Editing a nanobody against dihydrofolate reductase

A phenylalanine on a helix offers a broad aromatic face to the nanobody's CDR3 loop, in a site that mixes oily and charged side chains. It belongs to our target, dihydrofolate reductase from Lactobacillaceae. All structures and binding effects described here are computed predictions, with nothing measured at the bench.

The target sequence: MTKIKMVWAEDRQHAIGKDGGIPWHMPDDLKLFRDETVNTLMIMGRPTWVSIGRPLPKRTTVVMTRQEDWTPSYPEVKVIHSIEEAKNLIAKEERDITIAGGAAVYREFMPYSTDLIITRVDGVIDGDTFVDEVDLTQFQLKSSEPHAKDDNHDYAFVVERYERI

The starting nanobody: QVQLVESGGGLVQAGGTLKLSCAASGSTSSLSRMAWYRQAPGKQRELVASITYIGTTNYADSVKGRFTISKDNAENTLYLRMNSLKPEDTAVYYCKAEKQLVAGLNEYWGQGTQVTVSS

The two are predicted to dock like this:
Amino acid sequence: MTKIKMVWAEDRQHAIGKDGGIPWHMPDDLKLFRDETVNTLMIMGRPTWVSIGRPLPKRTTVVMTRQEDWTPSYPEVKVIHSIEEAKNLIAKEERDITIAGGAAVYREFMPYSTDLIITRVDGVIDGDTFVDEVDLTQFQLKSSEPHAKDDNHDYAFVVERYERI
Amino acid sequence: QVQLVESGGGLVQAGGTLKLSCAASGSTSSLSRMAWYRQAPGKQRELVASITYIGTTNYADSVKGRFTISKDNAENTLYLRMNSLKPEDTAVYYCKAEKQLVAGLNEYWGQGTQVTVSS
Repeated sequence: MTKIKMVWAEDRQHAIGKDGGIPWHMPDDLKLFRDETVNTLMIMGRPTWVSIGRPLPKRTTVVMTRQEDWTPSYPEVKVIHSIEEAKNLIAKEERDITIAGGAAVYREFMPYSTDLIITRVDGVIDGDTFVDEVDLTQFQLKSSEPHAKDDNHDYAFVVERYERI
Repeated sequence: QVQLVESGGGLVQAGGTLKLSCAASGSTSSLSRMAWYRQAPGKQRELVASITYIGTTNYADSVKGRFTISKDNAENTLYLRMNSLKPEDTAVYYCKAEKQLVAGLNEYWGQGTQVTVSS
């Protein structure tokens, strides 16, 4: 019933970032992320939160960090310190859950994920942050939506949607 | 954080040339797009030109063929070469940098540099 959705974009070598950002201009990827995460409980690591710097509207932000004394500047942002605390929040939540990175958070939540929304960027960046290659034998591909390179996008890409079997 | 400092503005006669610079500092290695905007008194800020991480450029129709955007990745500096300047190009010119993130876009702005084109 409630979905735990993993959402990311990666290049051909599984790079998801460089120096705290994403060195491509792909506005449709931003729109996809917004569309998938609005009206959800969104869980992210502290480095991802620091990069964003503010709560995004129409979704609940949860930051997972091992630093017990860290607090965000925004009282509406929730803080957790373990996967066990995350499971407790998820059990009480009626909305779908989205996992928004970074790499360590994607790895820790992968066993519990029900859905993967992966954008396959048709290129290789000089990235410094990577996701693990996913064992797709545990998932069924539900859709594959190609998007051509155009004047507004630096790369062609494919949005692939998976459900856990 | 990204900090942007513009320079190169000034007073120039119509038909003249200026080159604006925008020095970027901080976490600049993953900027997805940089741009020049301008704002004339009493008007909204408008896009003049932009350049993406891989070098794709875009220009406002009013400046096509006259202005050239470029960047120097080694110096982390954005440029705008403005040729054939007209009085209607008079404005404060702002440098903008964008960093695409997983969950959105961070925007960074300079303080602007005045360009005045006299007839």

Residues are numbered sequentially along each chain, without an antibody numbering scheme, so that phenylalanine is the target's F33. Each mutant is compared with the parent, the best design up to that point.

Q: What does I54V do, trimming a carbon from a branched side chain in CDR2?

A: It is expected to make little difference, and the parent stays. Valine lies against the target's D154 and Y155 just as isoleucine does, so the extra carbon seems dispensable.

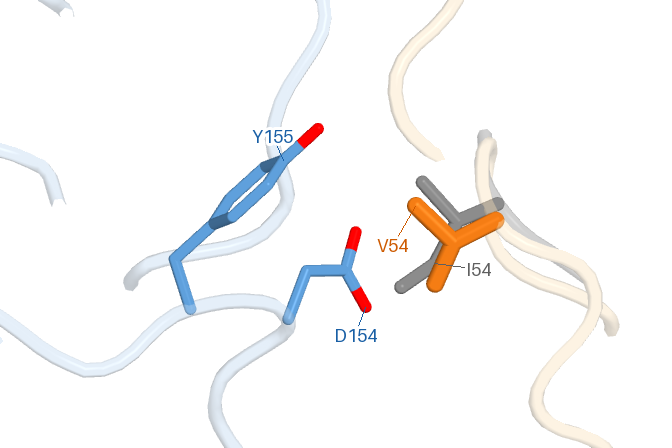
I54V beside target D154 and Y155, with the old side chain in gray, the new one in orange and the target's residues in blue. In every panel, a dashed line is a polar contact in that particular model; the discussion ignores those that don't recur across predictions.

Q: How does CDR1 take S30Y, a large ring in place of a small side chain?

A: The edit is expected to hurt and is dropped. Serine hydrogen-bonds to the backbone of target K18 and nestles against K18 and G21. Tyrosine cannot be placed reliably, perhaps because this loop leaves it too little room.

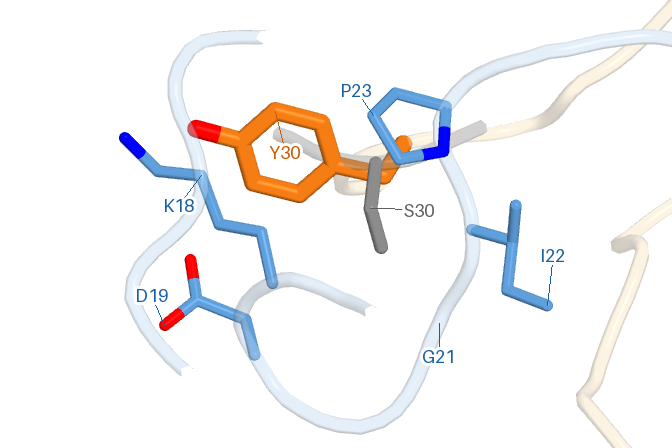
S30Y with target K18, D19, G21, I22 and P23.

Q: And if A103S adds a hydroxyl in CDR3?

A: This is expected to hurt, so alanine stays. Its methyl group rests on the target's F33 and I52, while the serine mutant's pose is uncertain. A plausible reason is that a hydroxyl gives up water here and finds only oily neighbours in return.

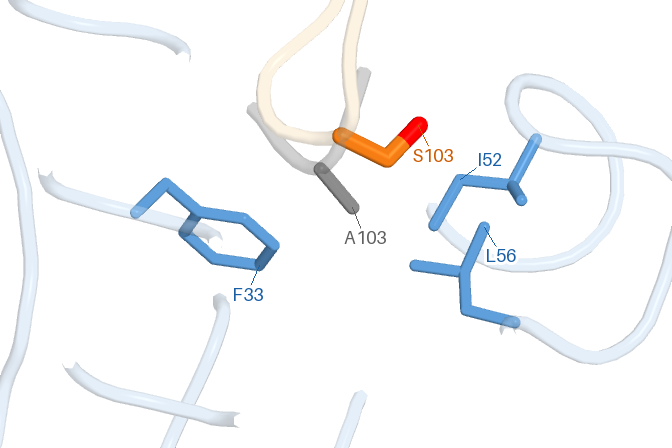
A103S with target F33, I52 and L56.

Q: Suppose L101F exchanges a CDR3 leucine for an aromatic ring. What follows?

A: The exchange is expected to help, and this mutant becomes the parent. Like leucine, phenylalanine leans on target S51 and I52. Elsewhere, the binder's L105 and N106 gain hydrogen bonds to target R54 and the I52 backbone respectively, and binder S29 settles against target D19. Binder Q100 loses its bond to the target's M26 backbone, and binder A103 leaves target I52. The ring may work by reseating the loop.

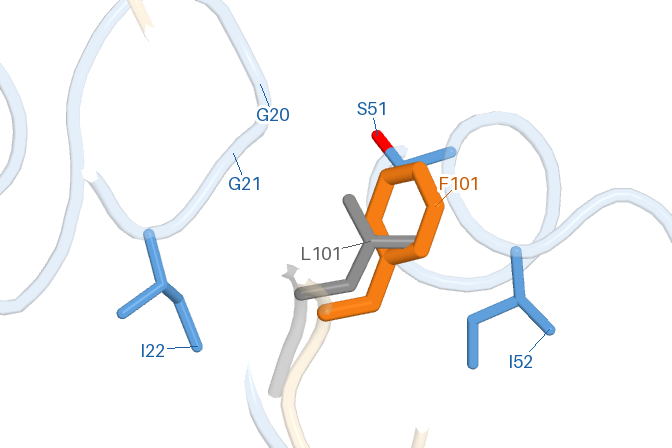
L101F with target G20, G21, I22, S51 and I52.

Q: What comes of E98S, which removes a negative charge early in CDR3?

A: It is expected to hurt badly, and glutamate is retained. E98 only grazes target H25, yet with serine there is no dependable pose. So slight a contact does not explain the loss, although glutamate might support the shape of its own loop.

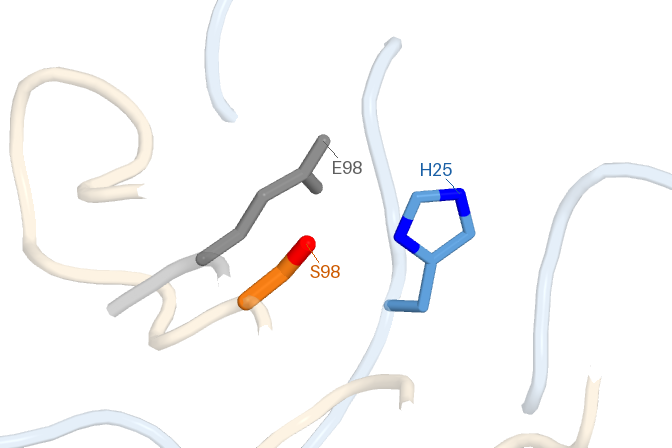
E98S with target H25.

Q: What about S32R, which puts a long, positive side chain in CDR1?

A: This edit is expected to hurt a great deal and is discarded. Serine just brushes the target's I22, W24 and H25, and the arginine mutant's placement is unclear. A position with little contact may still have little spare room.

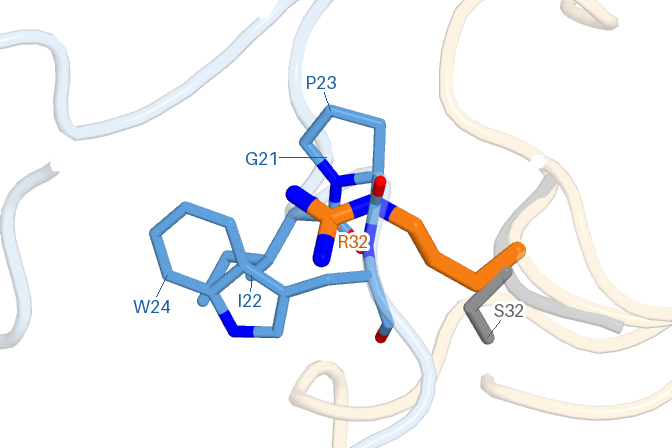
S32R, laid onto the parent's pose, with target G21, I22, P23 and W24.

Q: How does arginine fare in CDR3, as Q100R?

A: Here it is expected to help, and it is carried forward. Glutamine makes a backbone-to-backbone hydrogen bond with target I22 and lies along I22 and L30. Arginine preserves all this, reaches target D29 and F33, and forms a salt bridge with D29. Binder Y53 also gains a hydrogen bond to target K18. Pairing with an acid among oily residues probably accounts for the benefit.

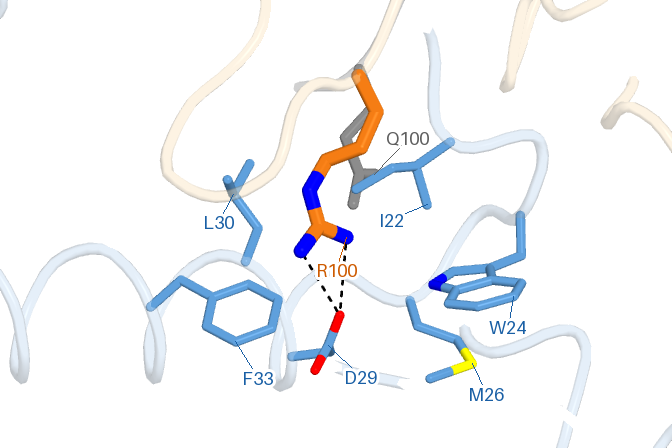
Q100R with target I22, W24, M26, D29, L30 and F33.

Q: In CDR2, T56M replaces a short polar side chain with a long, flexible one. What is the result?

A: Methionine is expected to help, giving us a new parent. Threonine's hydrogen bond to target D154 disappears, and methionine stretches across the target's D151, N152, H153 and D154. Broader coverage of that loop appears to outweigh the lost bond.

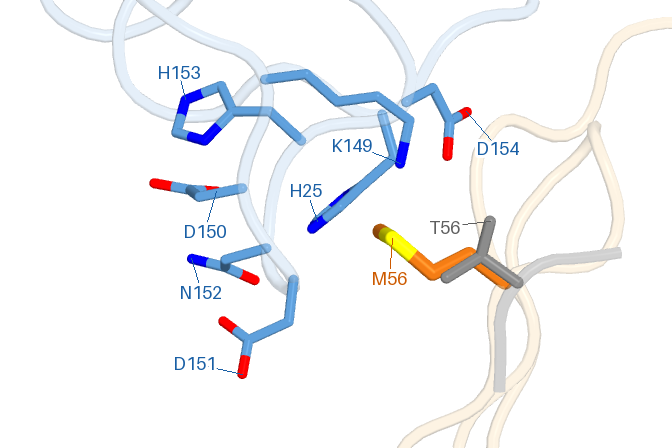
T56M with target H25 and the stretch from K149 to D154.

Q: What happens when R100L puts leucine in place of the CDR3 arginine?

A: The swap is expected to hurt, so arginine remains. Leucine keeps the backbone bond to target I22 and still touches I22 and L30, but loses both the contact and the salt bridge with target D29. This suggests that oily contact is only part of arginine's contribution.

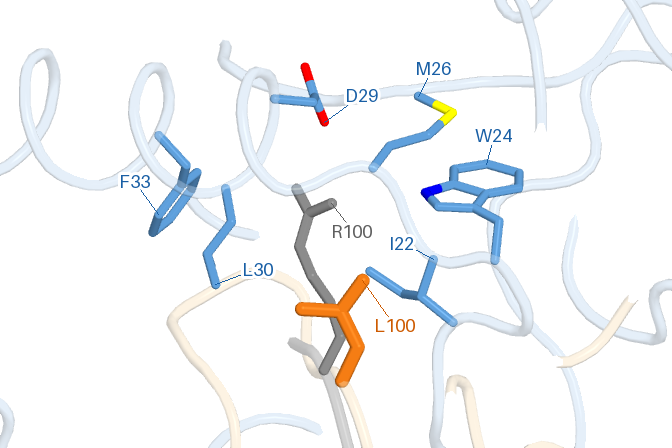
R100L with target I22, W24, M26, D29, L30 and F33.

Q: And an aromatic ring at the same position, R100F?

A: That is expected to hurt severely, and the parent stands. The backbone bond survives, but the side chain leaves target I22 and D29 to lie against H25, M26, P27 and L30. Next door, binder F101 trades target L56 for S51. Leucine also lacks the charge, so the greater damage may reflect the rigid ring's poorer fit.

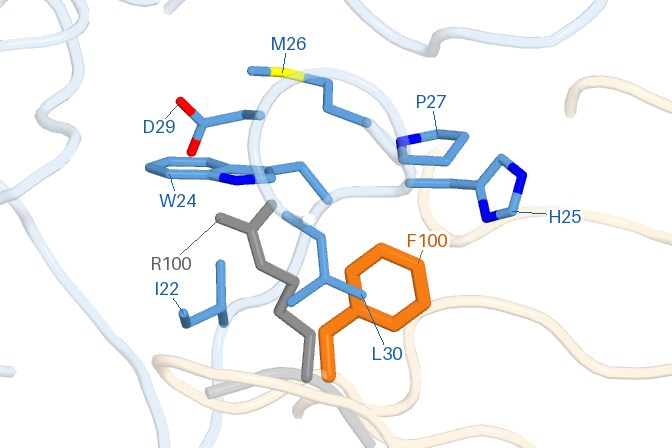
R100F with target I22, H25, M26, P27, D29 and L30.

Q: Back in CDR2, what does I54T do, bringing a hydroxyl to a branched side chain?

A: It is expected to help and joins the parent. Threonine keeps isoleucine's contacts with target D154 and Y155 and adds a hydrogen bond to D154, although binder T52 no longer presses against that aspartate. Valine, of almost the same shape, is neutral in the starting design, which points to the hydroxyl as the useful part.

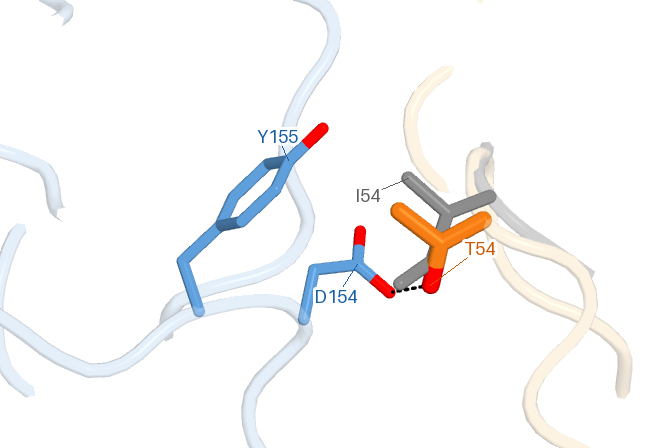
I54T with target D154 and Y155.

Q: What if G104K gives a CDR3 glycine a long, charged side chain?

A: Little net change is expected, and glycine stays. Glycine hardly reaches target L30, whereas lysine touches target I52 and L56 and bonds to the I52 backbone. Binder K99, F101 and A103 gain interactions with target D19, G20 and R34 respectively. However, lysine sits near the target's positive R54, and binder N106 loses its hydrogen bonds to target S51, I52 and R54. Gains and losses seem to cancel.

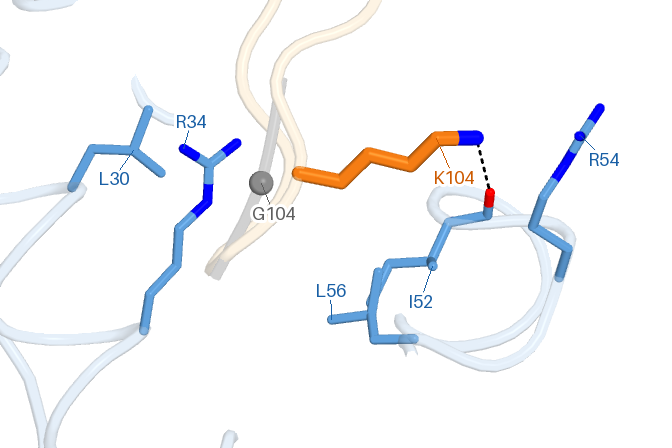
G104K with target L30, R34, I52, R54 and L56.

Q: How does R100L fare now that the parent carries T54?

A: Again it is expected to hurt, and it is set aside. The salt bridge to target D29 vanishes while the I22 and L30 contacts persist. New interactions of binder Y53, F101 and A103 with target K18, G20 and I52, respectively, apparently fail to compensate.

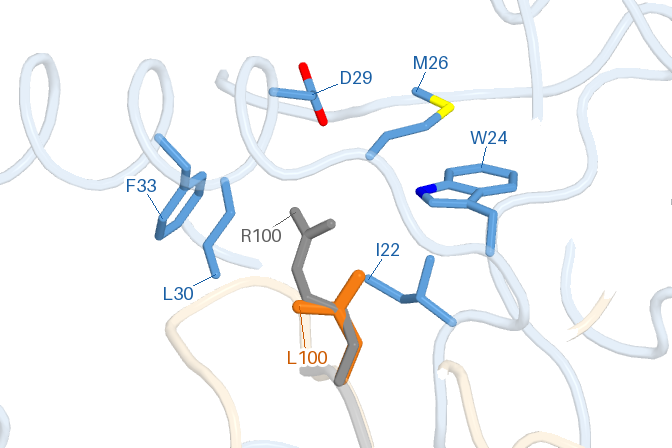
R100L among target I22, W24, M26, D29, L30 and F33.

Q: What does Y53R bring, with a positive charge replacing a CDR2 ring?

A: It is expected to hurt greatly, so tyrosine is kept. Tyrosine spans target P23 and I125, while arginine touches only P23. Despite some gains by binder S32 and A103, binder S30 slips off target P23, R100 fits less closely against target D29, and N106 loses its bond to the target's I52 backbone. The ring may steady the wider interface.

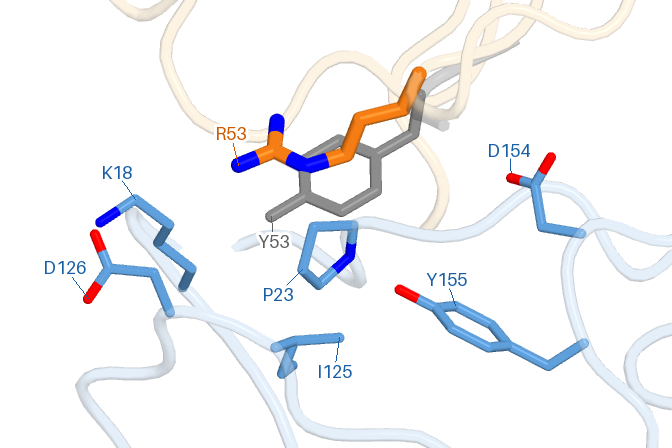
Y53R with target K18, P23, I125, D126, D154 and Y155.

Q: What is the effect of S29G, which removes a CDR1 side chain altogether?

A: It is expected to leave binding about the same and is not adopted. Serine's side-chain hydrogen bond and close contact with target D19 go, but the binder's backbone still bonds to D19. That backbone interaction may be sufficient.

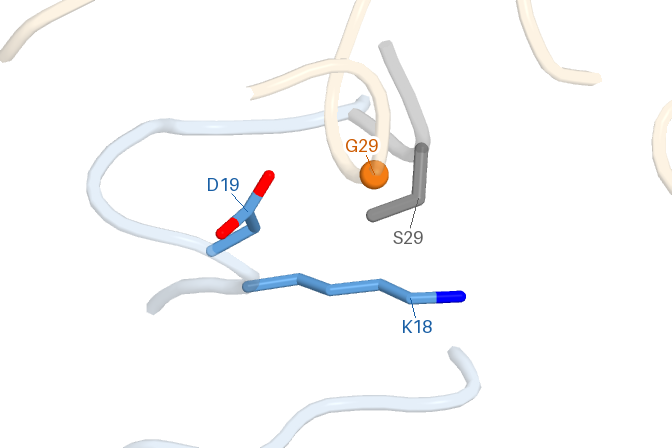
S29G with target K18 and D19.

Q: How about V102L, which lengthens an oily side chain in CDR3?

A: No real change is expected, and valine stays. Valine touches the target's F33 and A100, while leucine touches its T48 and A100. Exchanging one neighbour for another looks like an even trade.

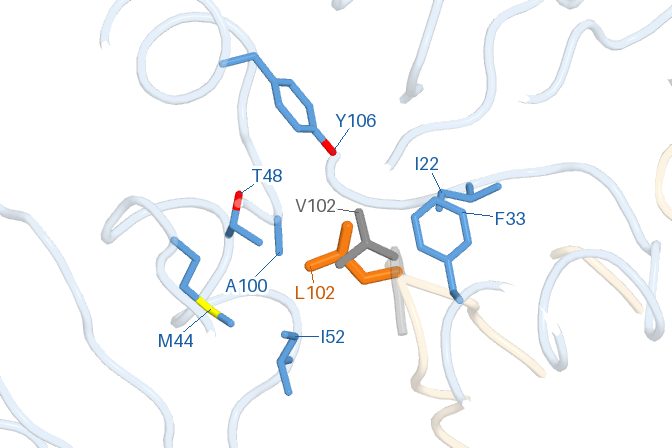
V102L with target I22, F33, M44, T48, I52, A100 and Y106.

Q: What does Y53H do, placing a smaller, more polar ring in CDR2?

A: Histidine is expected to hurt, and the parent is unchanged. It keeps tyrosine's contact with target P23 and bonds to that residue's backbone, but misses target I125. Binder S30 and R100 also loosen against target P23 and D29 respectively. Both replacements for tyrosine lose I125, so reach probably matters, and keeping a ring may explain why histidine costs less than arginine.

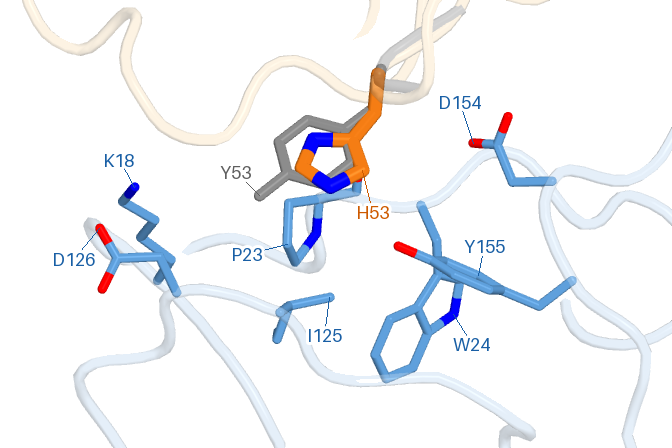
Y53H with target K18, P23, W24, I125 and D126.

The best design carries I54T, T56M, Q100R and L101F, and is predicted to bind far better than the starting nanobody, with a confidently modelled interface.

Its sequence: QVQLVESGGGLVQAGGTLKLSCAASGSTSSLSRMAWYRQAPGKQRELVASITYTGMTNYADSVKGRFTISKDNAENTLYLRMNSLKPEDTAVYYCKAEKRFVAGLNEYWGQGTQVTVSS

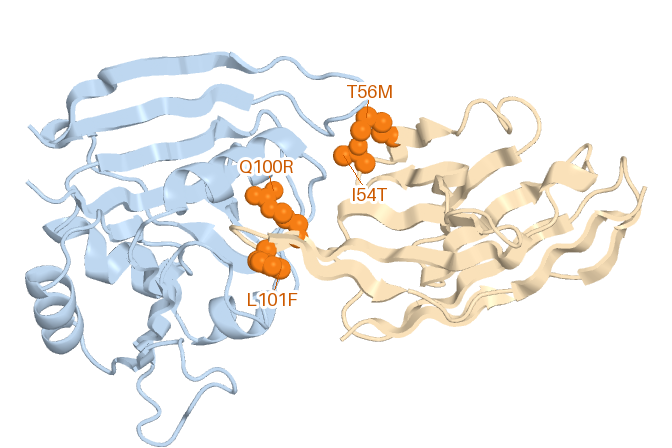
The whole final complex, with the target in pale blue, the binder in pale orange and the side chains that differ from the start as orange spheres.

So what does this target want? In CDR3, the predictions favor arginine at 100 to pair with target D29, and phenylalanine at 101 against target S51, I52 and L56. Valine or leucine serves at 102, alanine at 103 suits target F33, and binder N106 supplies hydrogen bonds. In CDR2, they favor tyrosine at 53 across target P23 and I125, threonine at 54 bonding to target D154, and methionine at 56 along the target's D151 to H153.

The predictions also favor keeping the binder's E98 and its small serines at 30 and 32. They warn against bulk at those serines, a hydroxyl at 103, arginine or histidine at 53, and a purely oily side chain at 100.